# Designing a nanobody against a bacterial DUF427 domain-containing protein

Target sequence: MKAIWNNKVIAQSNNTVLVQGNEYFPPDSILKEYFSMTELHTTCPLKGVASYYNINVDGDENLEGAWFYPNPKPGYENISNYVAFWNGIKIEHD

Starting nanobody, numbered sequentially along its chain: QVQLVESGGGLVQAEGSLRLSCLVSGDTSNILQEGWYRQAPGKQREFVARIDRYGTLKYADSVRGRFTISKDNSKKTLYLQMGSLQPEDTAVYYCRLDGPEGYWGQGTQVTVSS

Structure prediction before any mutation:
């Protein structure tokens, strides 16, 4: 699995987890130089409180384009700190 | 549970106008973007318009200047004002809420006759 923004691979792993239609990437599989923390938090009734990254590749910014659950609710421990993508970030299947 | 109910579709003559509505209910705390898509028979679903959490509007090139997206937060309703309608605008129109989890409405038919 690869996540791509602005023609660059920003995450890559063979160990992604598919949950409710989203591929969740291990936290050590993201290229951290492209990611920065935001202050945005949202609540999923099933998974808990999501935190978000902004993504910037060569000045091309995708605001809140990635999310993760640092402390997921019971039943979702397998995606703790795993990173998922939306907002036009391409997911390529190998 | 989030529910989206589109309304306002129908049959209209070319050059006519319609306003689509999307009534939103349920917990929308994880929604970051709201928009409209459409699907003509035998075609893929395509983007029409969206508004993000910062109030930034975007439109497909084919509808710029003719369609206007807006929302009324007090009524929990997303709107699409469609003007100067043409037969190629004939499609099922879908309301979309987007973010970590996405939701689709069931769609409303718009048919533009010549």
């Amino acid at each position: 699995m690869k996540a791509i923004w602005n023609n660059k691979v920003i995450a890559q792993s063979n160990n992604t987890v598919l949950v409710q239609g989203n591929e969740y990437f291990p936290p050590d599989s993201i290229l951290k130089e492209y990611f920065s923390m935001t202050e945005l938090h949202t609540t999923c009734p099933l998974k808990g409180v999501a935190s978000y990254y902004n993504i910037n590749v060569d000045g091309d910014e995708n605001l809140e384009g990635a999310w993760f659950y640092p402390n997921p609710k019971p039943g979702y421990e397998n995606i703790s700190n795993y990173v998922a993508f939306w907002n036009g970030i391409k997911i390529e299947h190998d | 549970q989030v529910q989206l109910v589109e309304s306002g579709g129908g049959l209209v003559q070319a050059e006519g106008s319609l306003r689509l509505s999307c009534l939103v209910s349920g917990d929308t705390s994880n929604i970051l973007q709201e928009g409209w898509y459409r699907q003509a028979p035998g075609k893929q679903r395509e983007f029409v318009a969206r508004i993000d959490r910062y109030g930034t509007l975007k439109y497909a090139d084919s509808v710029r200047g003719r369609f206007t997206i807006s929302k009324d937060n007090s009524k929990k309703t997303l709107y699409l004002q469609m003007g100067s309608l043409q037969p190629e605008d004939t499609a099922v129109y879908y309301c979309r809420l987007d973010g970590p989890e996405g939701y689709w409405g069931q769609g409303t038919q718009v048919t533009v006759s010549s």

All structures and binding changes described here are computational predictions, not laboratory measurements.

## 1. Asn30→Gly + Ile31→Ala + Glu101→Asp

In the starting nanobody, our first template, CDR1's Asn30 grazes the target's Thr42 and Thr43, Ile31 makes no steady contact, and CDR3's Glu101 brushes the target's Gln20, Cys44 and Lys47. What happens when all three shrink?

Result: The combination is computed to be unfavorable. None of the replacements keeps a steady contact. Light touches may matter, though no single mutation can be blamed.

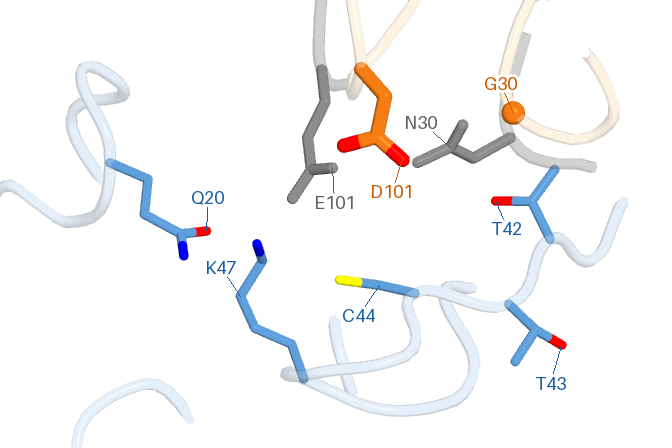
Glu101→Asp and Asn30→Gly near the target's Thr42, Thr43 and Lys47, with old side chains gray, new ones orange and target residues blue. Each close-up shows one of several predicted models, with close polar atoms joined by dashes; a bond that most other predictions lack is treated as absent in the text.

## 2. Glu101→Gly

Can the binder spare the Glu101 side chain, which only skims the target's Gln20, Cys44 and Lys47?

Result: Removing it is computed to be strongly unfavorable, with no reliable binding pose. Losing a charge near Lys47 or loosening CDR3 could contribute, but such faint contacts hardly explain the effect.

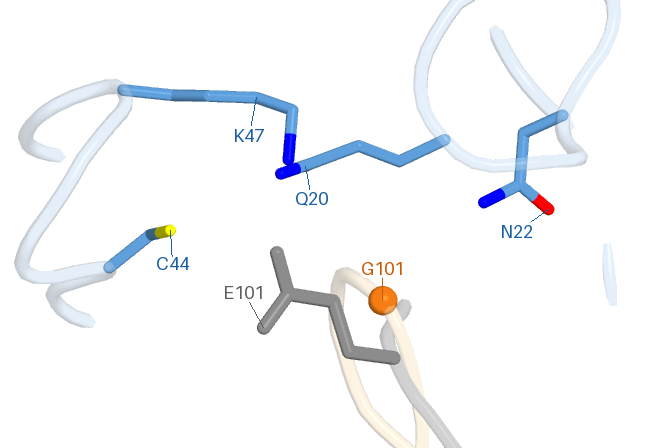
Glu101→Gly with the target's Gln20, Asn22, Cys44 and Lys47.

## 3. Pro100→Gln

Pro100 in CDR3 rests against the target's Tyr52 and Trp67, while its backbone hydrogen-bonds to Asn22. How does a flexible, polar side chain compare?

Result: Glutamine is computed to be favorable, and this design becomes the template. Gln100 keeps the backbone bond, hydrogen-bonds to the target's Tyr52, Trp67 and Tyr69, and packs against the last two. Its amide probably satisfies polar groups on these rings, which proline's side chain cannot do.

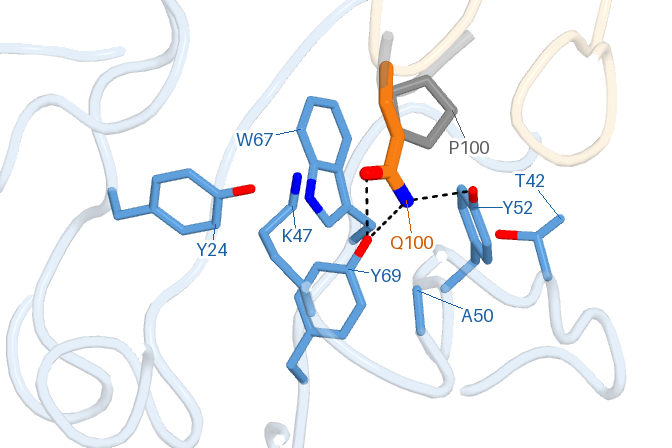
Pro100→Gln among the target's Tyr52, Trp67 and Tyr69.

## 4. Leu32→Arg

Leu32 in CDR1 nestles against the target's Leu40, Tyr52 and Trp86. What does a long, positive side chain do here?

Result: The mutation is computed to be strongly unfavorable. Arg32 forms a salt bridge with the target's Glu64 and retains Leu40 and Trp86, but loses Tyr52. The binder's Asn30 also loses a hydrogen bond to Thr42, and its Arg53 comes away from Leu40. The salt bridge apparently cannot repay the disturbed hydrophobic packing.

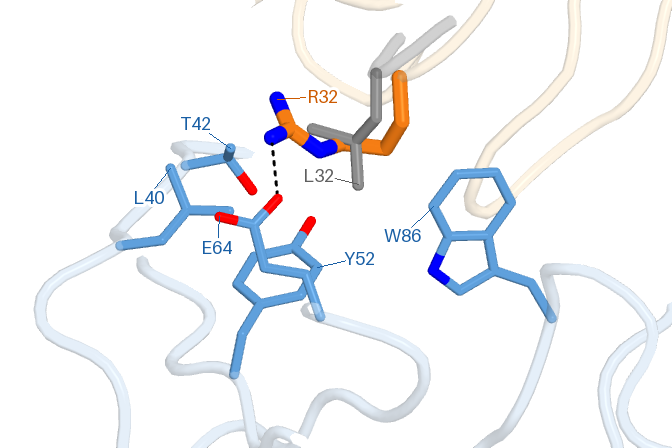
Leu32→Arg with the target's Leu40, Tyr52, Glu64 and Trp86.

## 5. Ser29→Ile + Asn30→Gly + Glu34→Trp

In the template's CDR1, Ser29 hydrogen-bonds to the backbone of the target's Thr43 and Asn30 to Thr42, while Glu34 has no lasting contact. How does a less polar loop fare?

Result: This design is computed to be unfavorable. Ile29 packs against Thr43, Gly30 just grazes Thr42, and Trp34 finds no steady partner. Both hydrogen bonds disappear, as does the one from the binder's Gln100 to Trp67, and these losses may together account for the decline.

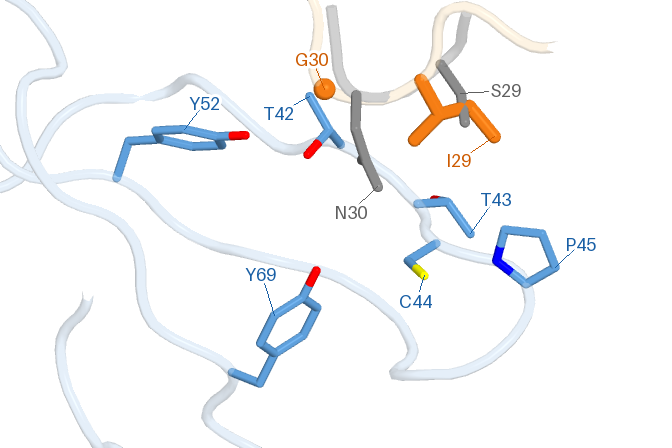
Ser29→Ile and Asn30→Gly beside the target's Thr42, Thr43 and Cys44.

## 6. Arg53→Phe

Arg53 in CDR2 lies against the target's Leu40. Its starting salt bridge with Glu64 is absent in the current template. What if an aromatic ring takes its place?

Result: The swap is computed to be favorable and enters the template. Phe53 packs against the target's Leu40 and Thr42, although the binder's Asn30 gives up its hydrogen bond to Thr42. A nonpolar ring likely suits the leucine better than a charged side chain does.

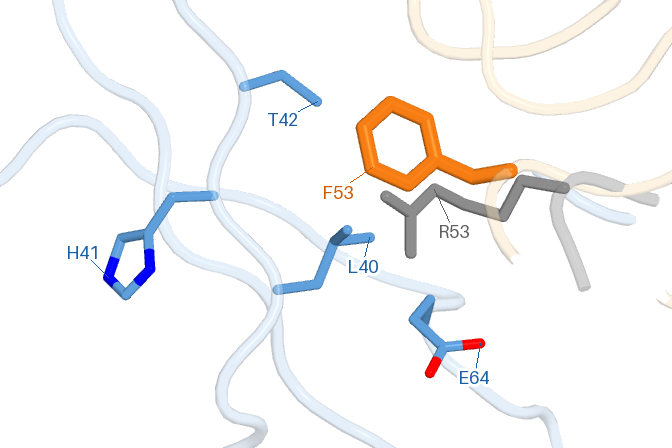
Arg53→Phe with the target's Leu40, Thr42 and Glu64.

## 7. Asn30→Ser + Tyr54→Arg + Gln100→Pro

The binder's Asn30 now packs against the target's Cys44, CDR2's Tyr54 brushes Leu40 and Glu64, and Gln100 bonds to Tyr52, Trp67 and Tyr69. What comes of changing all three loops?

Result: Together, the mutations are computed to be unfavorable. The pose shifts, and Arg54 forms a salt bridge with the target's Glu64. Elsewhere, the binder's Gln33 bonds to Asn87, Phe53 meets Glu64, and Glu101 pairs with Lys47. However, Ser30 only skims Thr42 and Thr43, and Pro100 lacks glutamine's side-chain hydrogen bonds, a plausible cost given design 3.

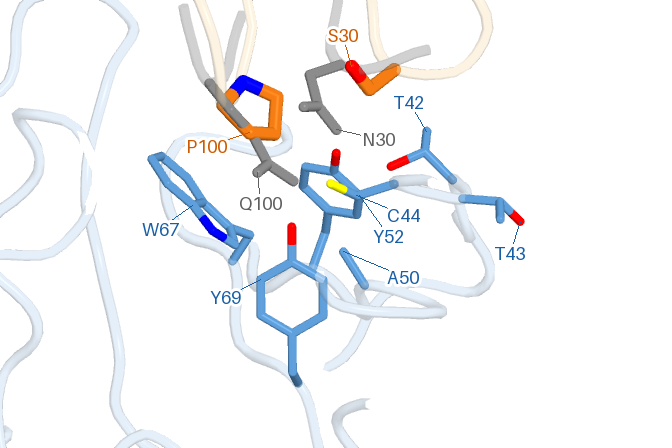
Gln100→Pro and Asn30→Ser with the target's Thr42, Cys44, Tyr52, Trp67 and Tyr69.

## 8. Ser29→Gly + Leu32→Arg + Tyr54→Phe

The binder's Ser29 lightly touches the target from Thr42 to Pro45, Leu32 sits against Leu40, Tyr52 and Trp86, and Tyr54 grazes Leu40 and Glu64. How does arginine at 32 fare alongside the removal of two hydroxyls?

Result: The set is computed to be strongly unfavorable, and no dependable pose emerges. Design 4 makes Leu32→Arg the leading suspect, though the other mutations may contribute.

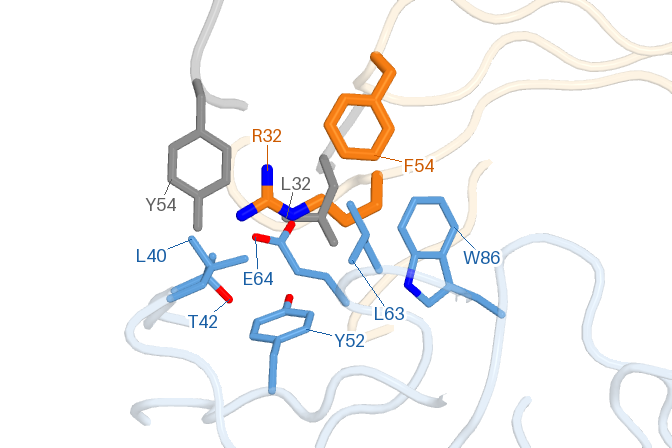
Leu32→Arg and Tyr54→Phe with the target's Leu40, Tyr52, Glu64 and Trp86.

## 9. Asp98→Leu

Asp98 in CDR3 packs against Trp86, in a target loop. Would a hydrophobic residue of similar size suit that ring?

Result: Leucine is computed to be strongly unfavorable, leaving the binder's placement uncertain. The packing contact does not explain this. Perhaps the acidic group supports CDR3's shape.

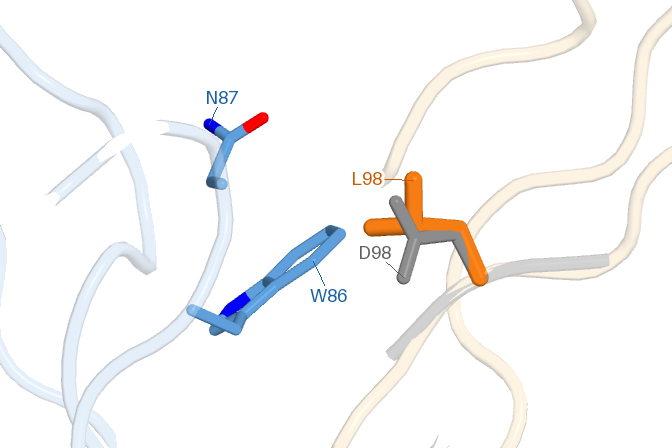
Asp98→Leu, laid onto the template's pose, near the target's Trp86 and Asn87.

## 10. Gly99→Asp

Gly99 in CDR3 makes glancing contact with the target's Trp67 and Trp86. What does adding a small acidic side chain do?

Result: The addition is computed to be strongly unfavorable, and the model settles on no trustworthy pose. There may be no room beside the tryptophans, or the loop may need a backbone shape that glycine allows.

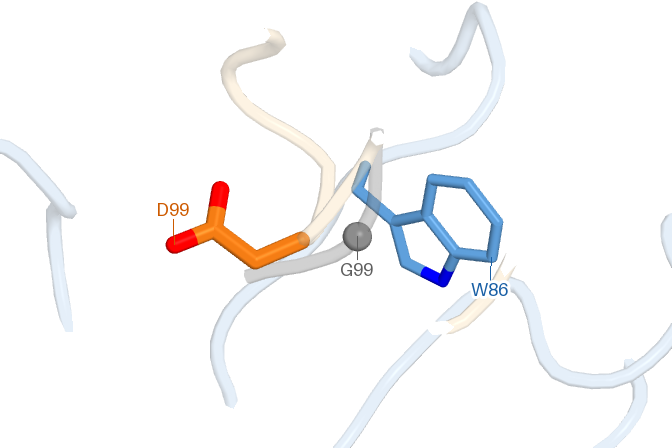
Gly99→Asp, overlaid on the template's pose, beside the target's Trp86.

## 11. Ser29→Tyr

The binder's Ser29 skims the target's Thr42, Thr43, Cys44 and Pro45. How does a much larger residue do along this stretch?

Result: Tyrosine is computed to be about neutral, so the template keeps serine. Tyr29 packs against the target's Pro45, while the binder's Asn30 trades packing on Cys44 for hydrogen bonds to Thr42 and Tyr69. The gains and losses may simply cancel.

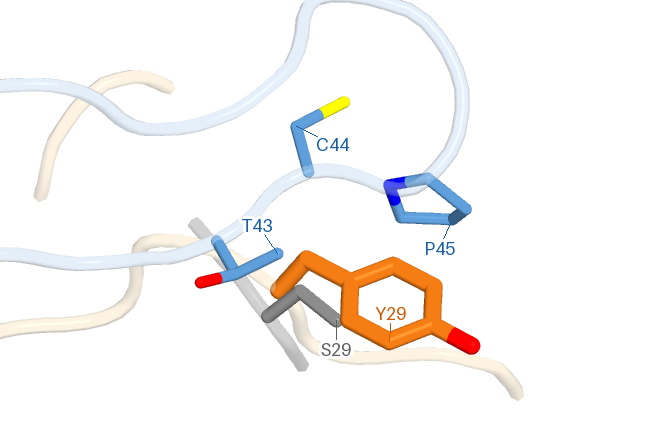
Ser29→Tyr with the target's Thr43, Cys44 and Pro45.

## 12. Tyr54→Phe + Asp98→Glu + Gly99→Ser

The binder's Tyr54 brushes the target's Leu40 and Glu64, Asp98 leans on Trp86, and Gly99 grazes Trp67 and Trp86. What do three chemically modest mutations add up to?

Result: Their joint effect is computed to be strongly unfavorable, with no credible pose. Losing Gly99 is a plausible cause after design 10, but this design does not isolate it.

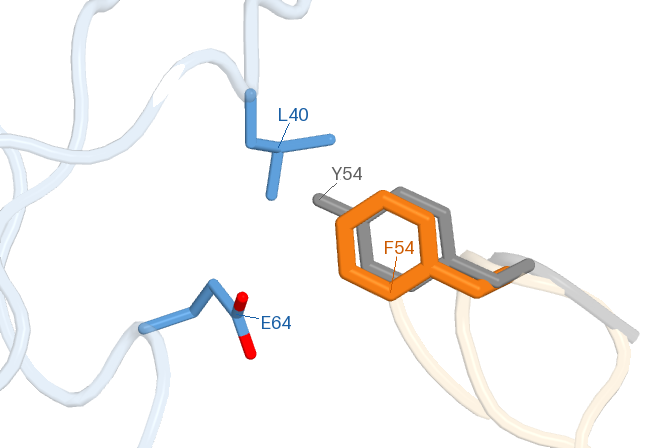
Tyr54→Phe, placed on the template's pose, near the target's Leu40 and Glu64.

## 13. Gln33→Arg + Tyr54→Arg + Asp98→Glu

CDR1's Gln33 and CDR3's Asp98 both rest on the target's Trp86, while Tyr54 lightly touches Leu40 and Glu64. What follows from two arginines and a longer acid?

Result: This trio is computed to be favorable and joins the template. Arg33 and Glu98 stay on the target's Trp86, and Arg33 adds a hydrogen bond to Asn87. Arg54 forms a salt bridge with Glu64, which the binder's Phe53 now packs against too. Adding polar contacts while preserving packing probably helps, but the credit cannot be divided. Arg54 and Glu98 also appeared in designs 7 and 12, so those setbacks may owe more to the accompanying mutations.

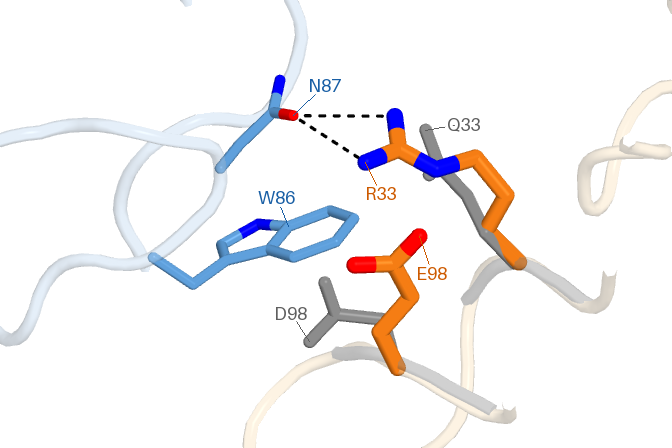
Gln33→Arg and Asp98→Glu with the target's Trp86 and Asn87.

## 14. Leu32→Val

The binder's Leu32 still contacts the target's Leu40, Tyr52 and Trp86. Can a shorter hydrophobic residue do the same job?

Result: Valine is computed to be strongly unfavorable. It keeps Leu40 and Trp86 but, like arginine, loses Tyr52. This suggests that the site needs leucine's reach and shape as well as its nonpolar character.

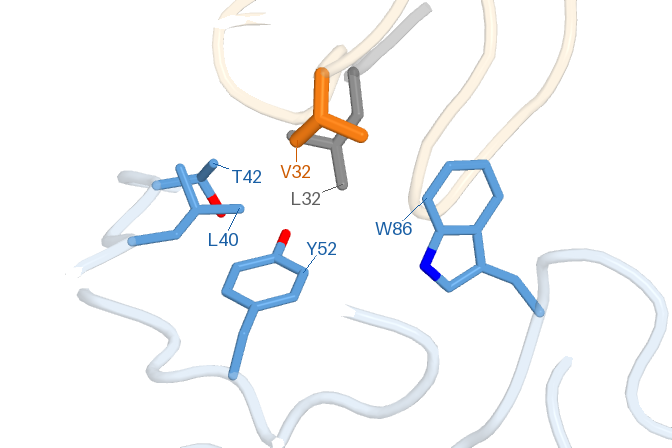
Leu32→Val among the target's Leu40, Tyr52 and Trp86.

## 15. Asn30→Ser + Phe53→Tyr + Gln100→Pro

The binder's Asn30 packs against the target's Cys44, Phe53 against Leu40 and Glu64, and Gln100 bonds to Asn22, Tyr52, Trp67 and Tyr69. How do serine and proline fare with a hydroxyl added at 53?

Result: The design is computed to be strongly unfavorable. Tyr53 keeps Leu40 and hydrogen-bonds to Glu64, but Ser30 makes only faint contacts. Pro100 packs against Tyr52 and Trp67 without any of glutamine's hydrogen bonds, even the backbone one. That loss probably contributes, while tyrosine's own effect remains unknown.

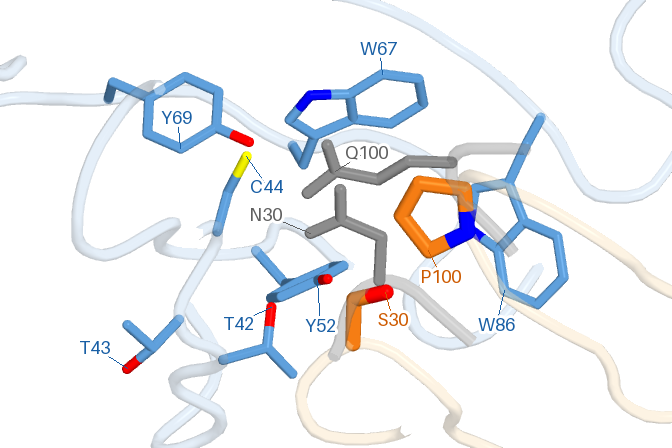
Gln100→Pro and Asn30→Ser with the target's Cys44, Tyr52, Trp67 and Tyr69.

## 16. Gly99→Met

The binder's Gly99 now just grazes the target's Trp86. What about a flexible, nonpolar side chain beside that ring?

Result: Methionine is computed to be strongly unfavorable and yields no reliable pose. Since every design that replaces Gly99 fares this way, space or backbone geometry is a likelier constraint than charge.

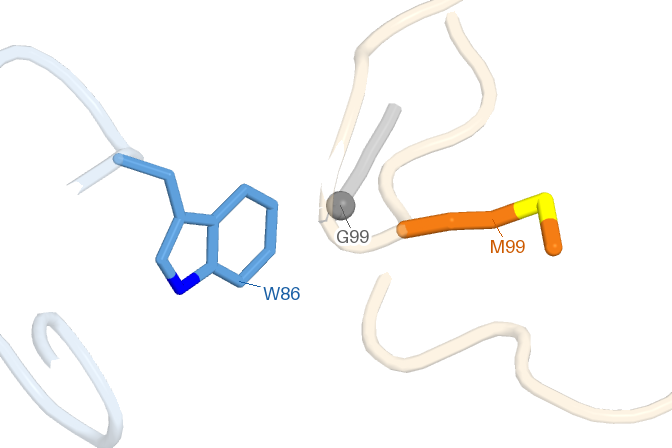
Gly99→Met, superimposed on the template's pose, beside the target's Trp86.

## What this target wants from a binder

Design 13 is the best overall, carrying Gln33→Arg + Arg53→Phe + Tyr54→Arg + Asp98→Glu + Pro100→Gln. Its interface is modelled with confidence, and its predicted binding is far better than the starting nanobody's.

Final sequence: QVQLVESGGGLVQAEGSLRLSCLVSGDTSNILREGWYRQAPGKQREFVARIDFRGTLKYADSVRGRFTISKDNSKKTLYLQMGSLQPEDTAVYYCRLEGQEGYWGQGTQVTVSS

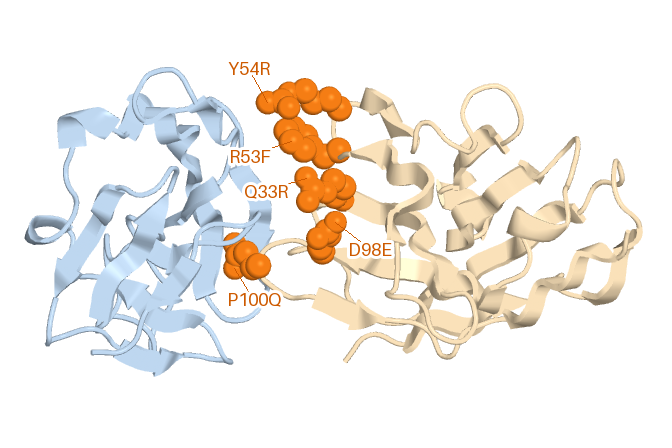
The final complex, with the target pale blue, the binder pale orange and side chains that differ from the start as orange spheres.

The predictions favor a fitted hydrophobic center with polar contacts around it. The binder needs leucine at 32 to span the target's Leu40, Tyr52 and Trp86, and benefits from phenylalanine at 53 against Leu40. Glutamine at 100 supplies hydrogen bonds to the target's Tyr52, Trp67 and Tyr69, with its backbone bonded to Asn22.

Supported as a group are the binder's Arg54 opposite the target's Glu64, Arg33 at Trp86 and Asn87, and an acidic residue at 98 against Trp86. In CDR1, Asp27, Ser29 and Asn30 line the target from Thr43 to Pro45, and position 29 also tolerates tyrosine.

The predictions argue against shortening or charging the binder's Leu32, putting leucine at 98, restoring proline at 100, or trading away Leu32's packing for a salt bridge. They also favor keeping Gly99 and Glu101, which touch the target only lightly yet prove costly to replace in the designs tried.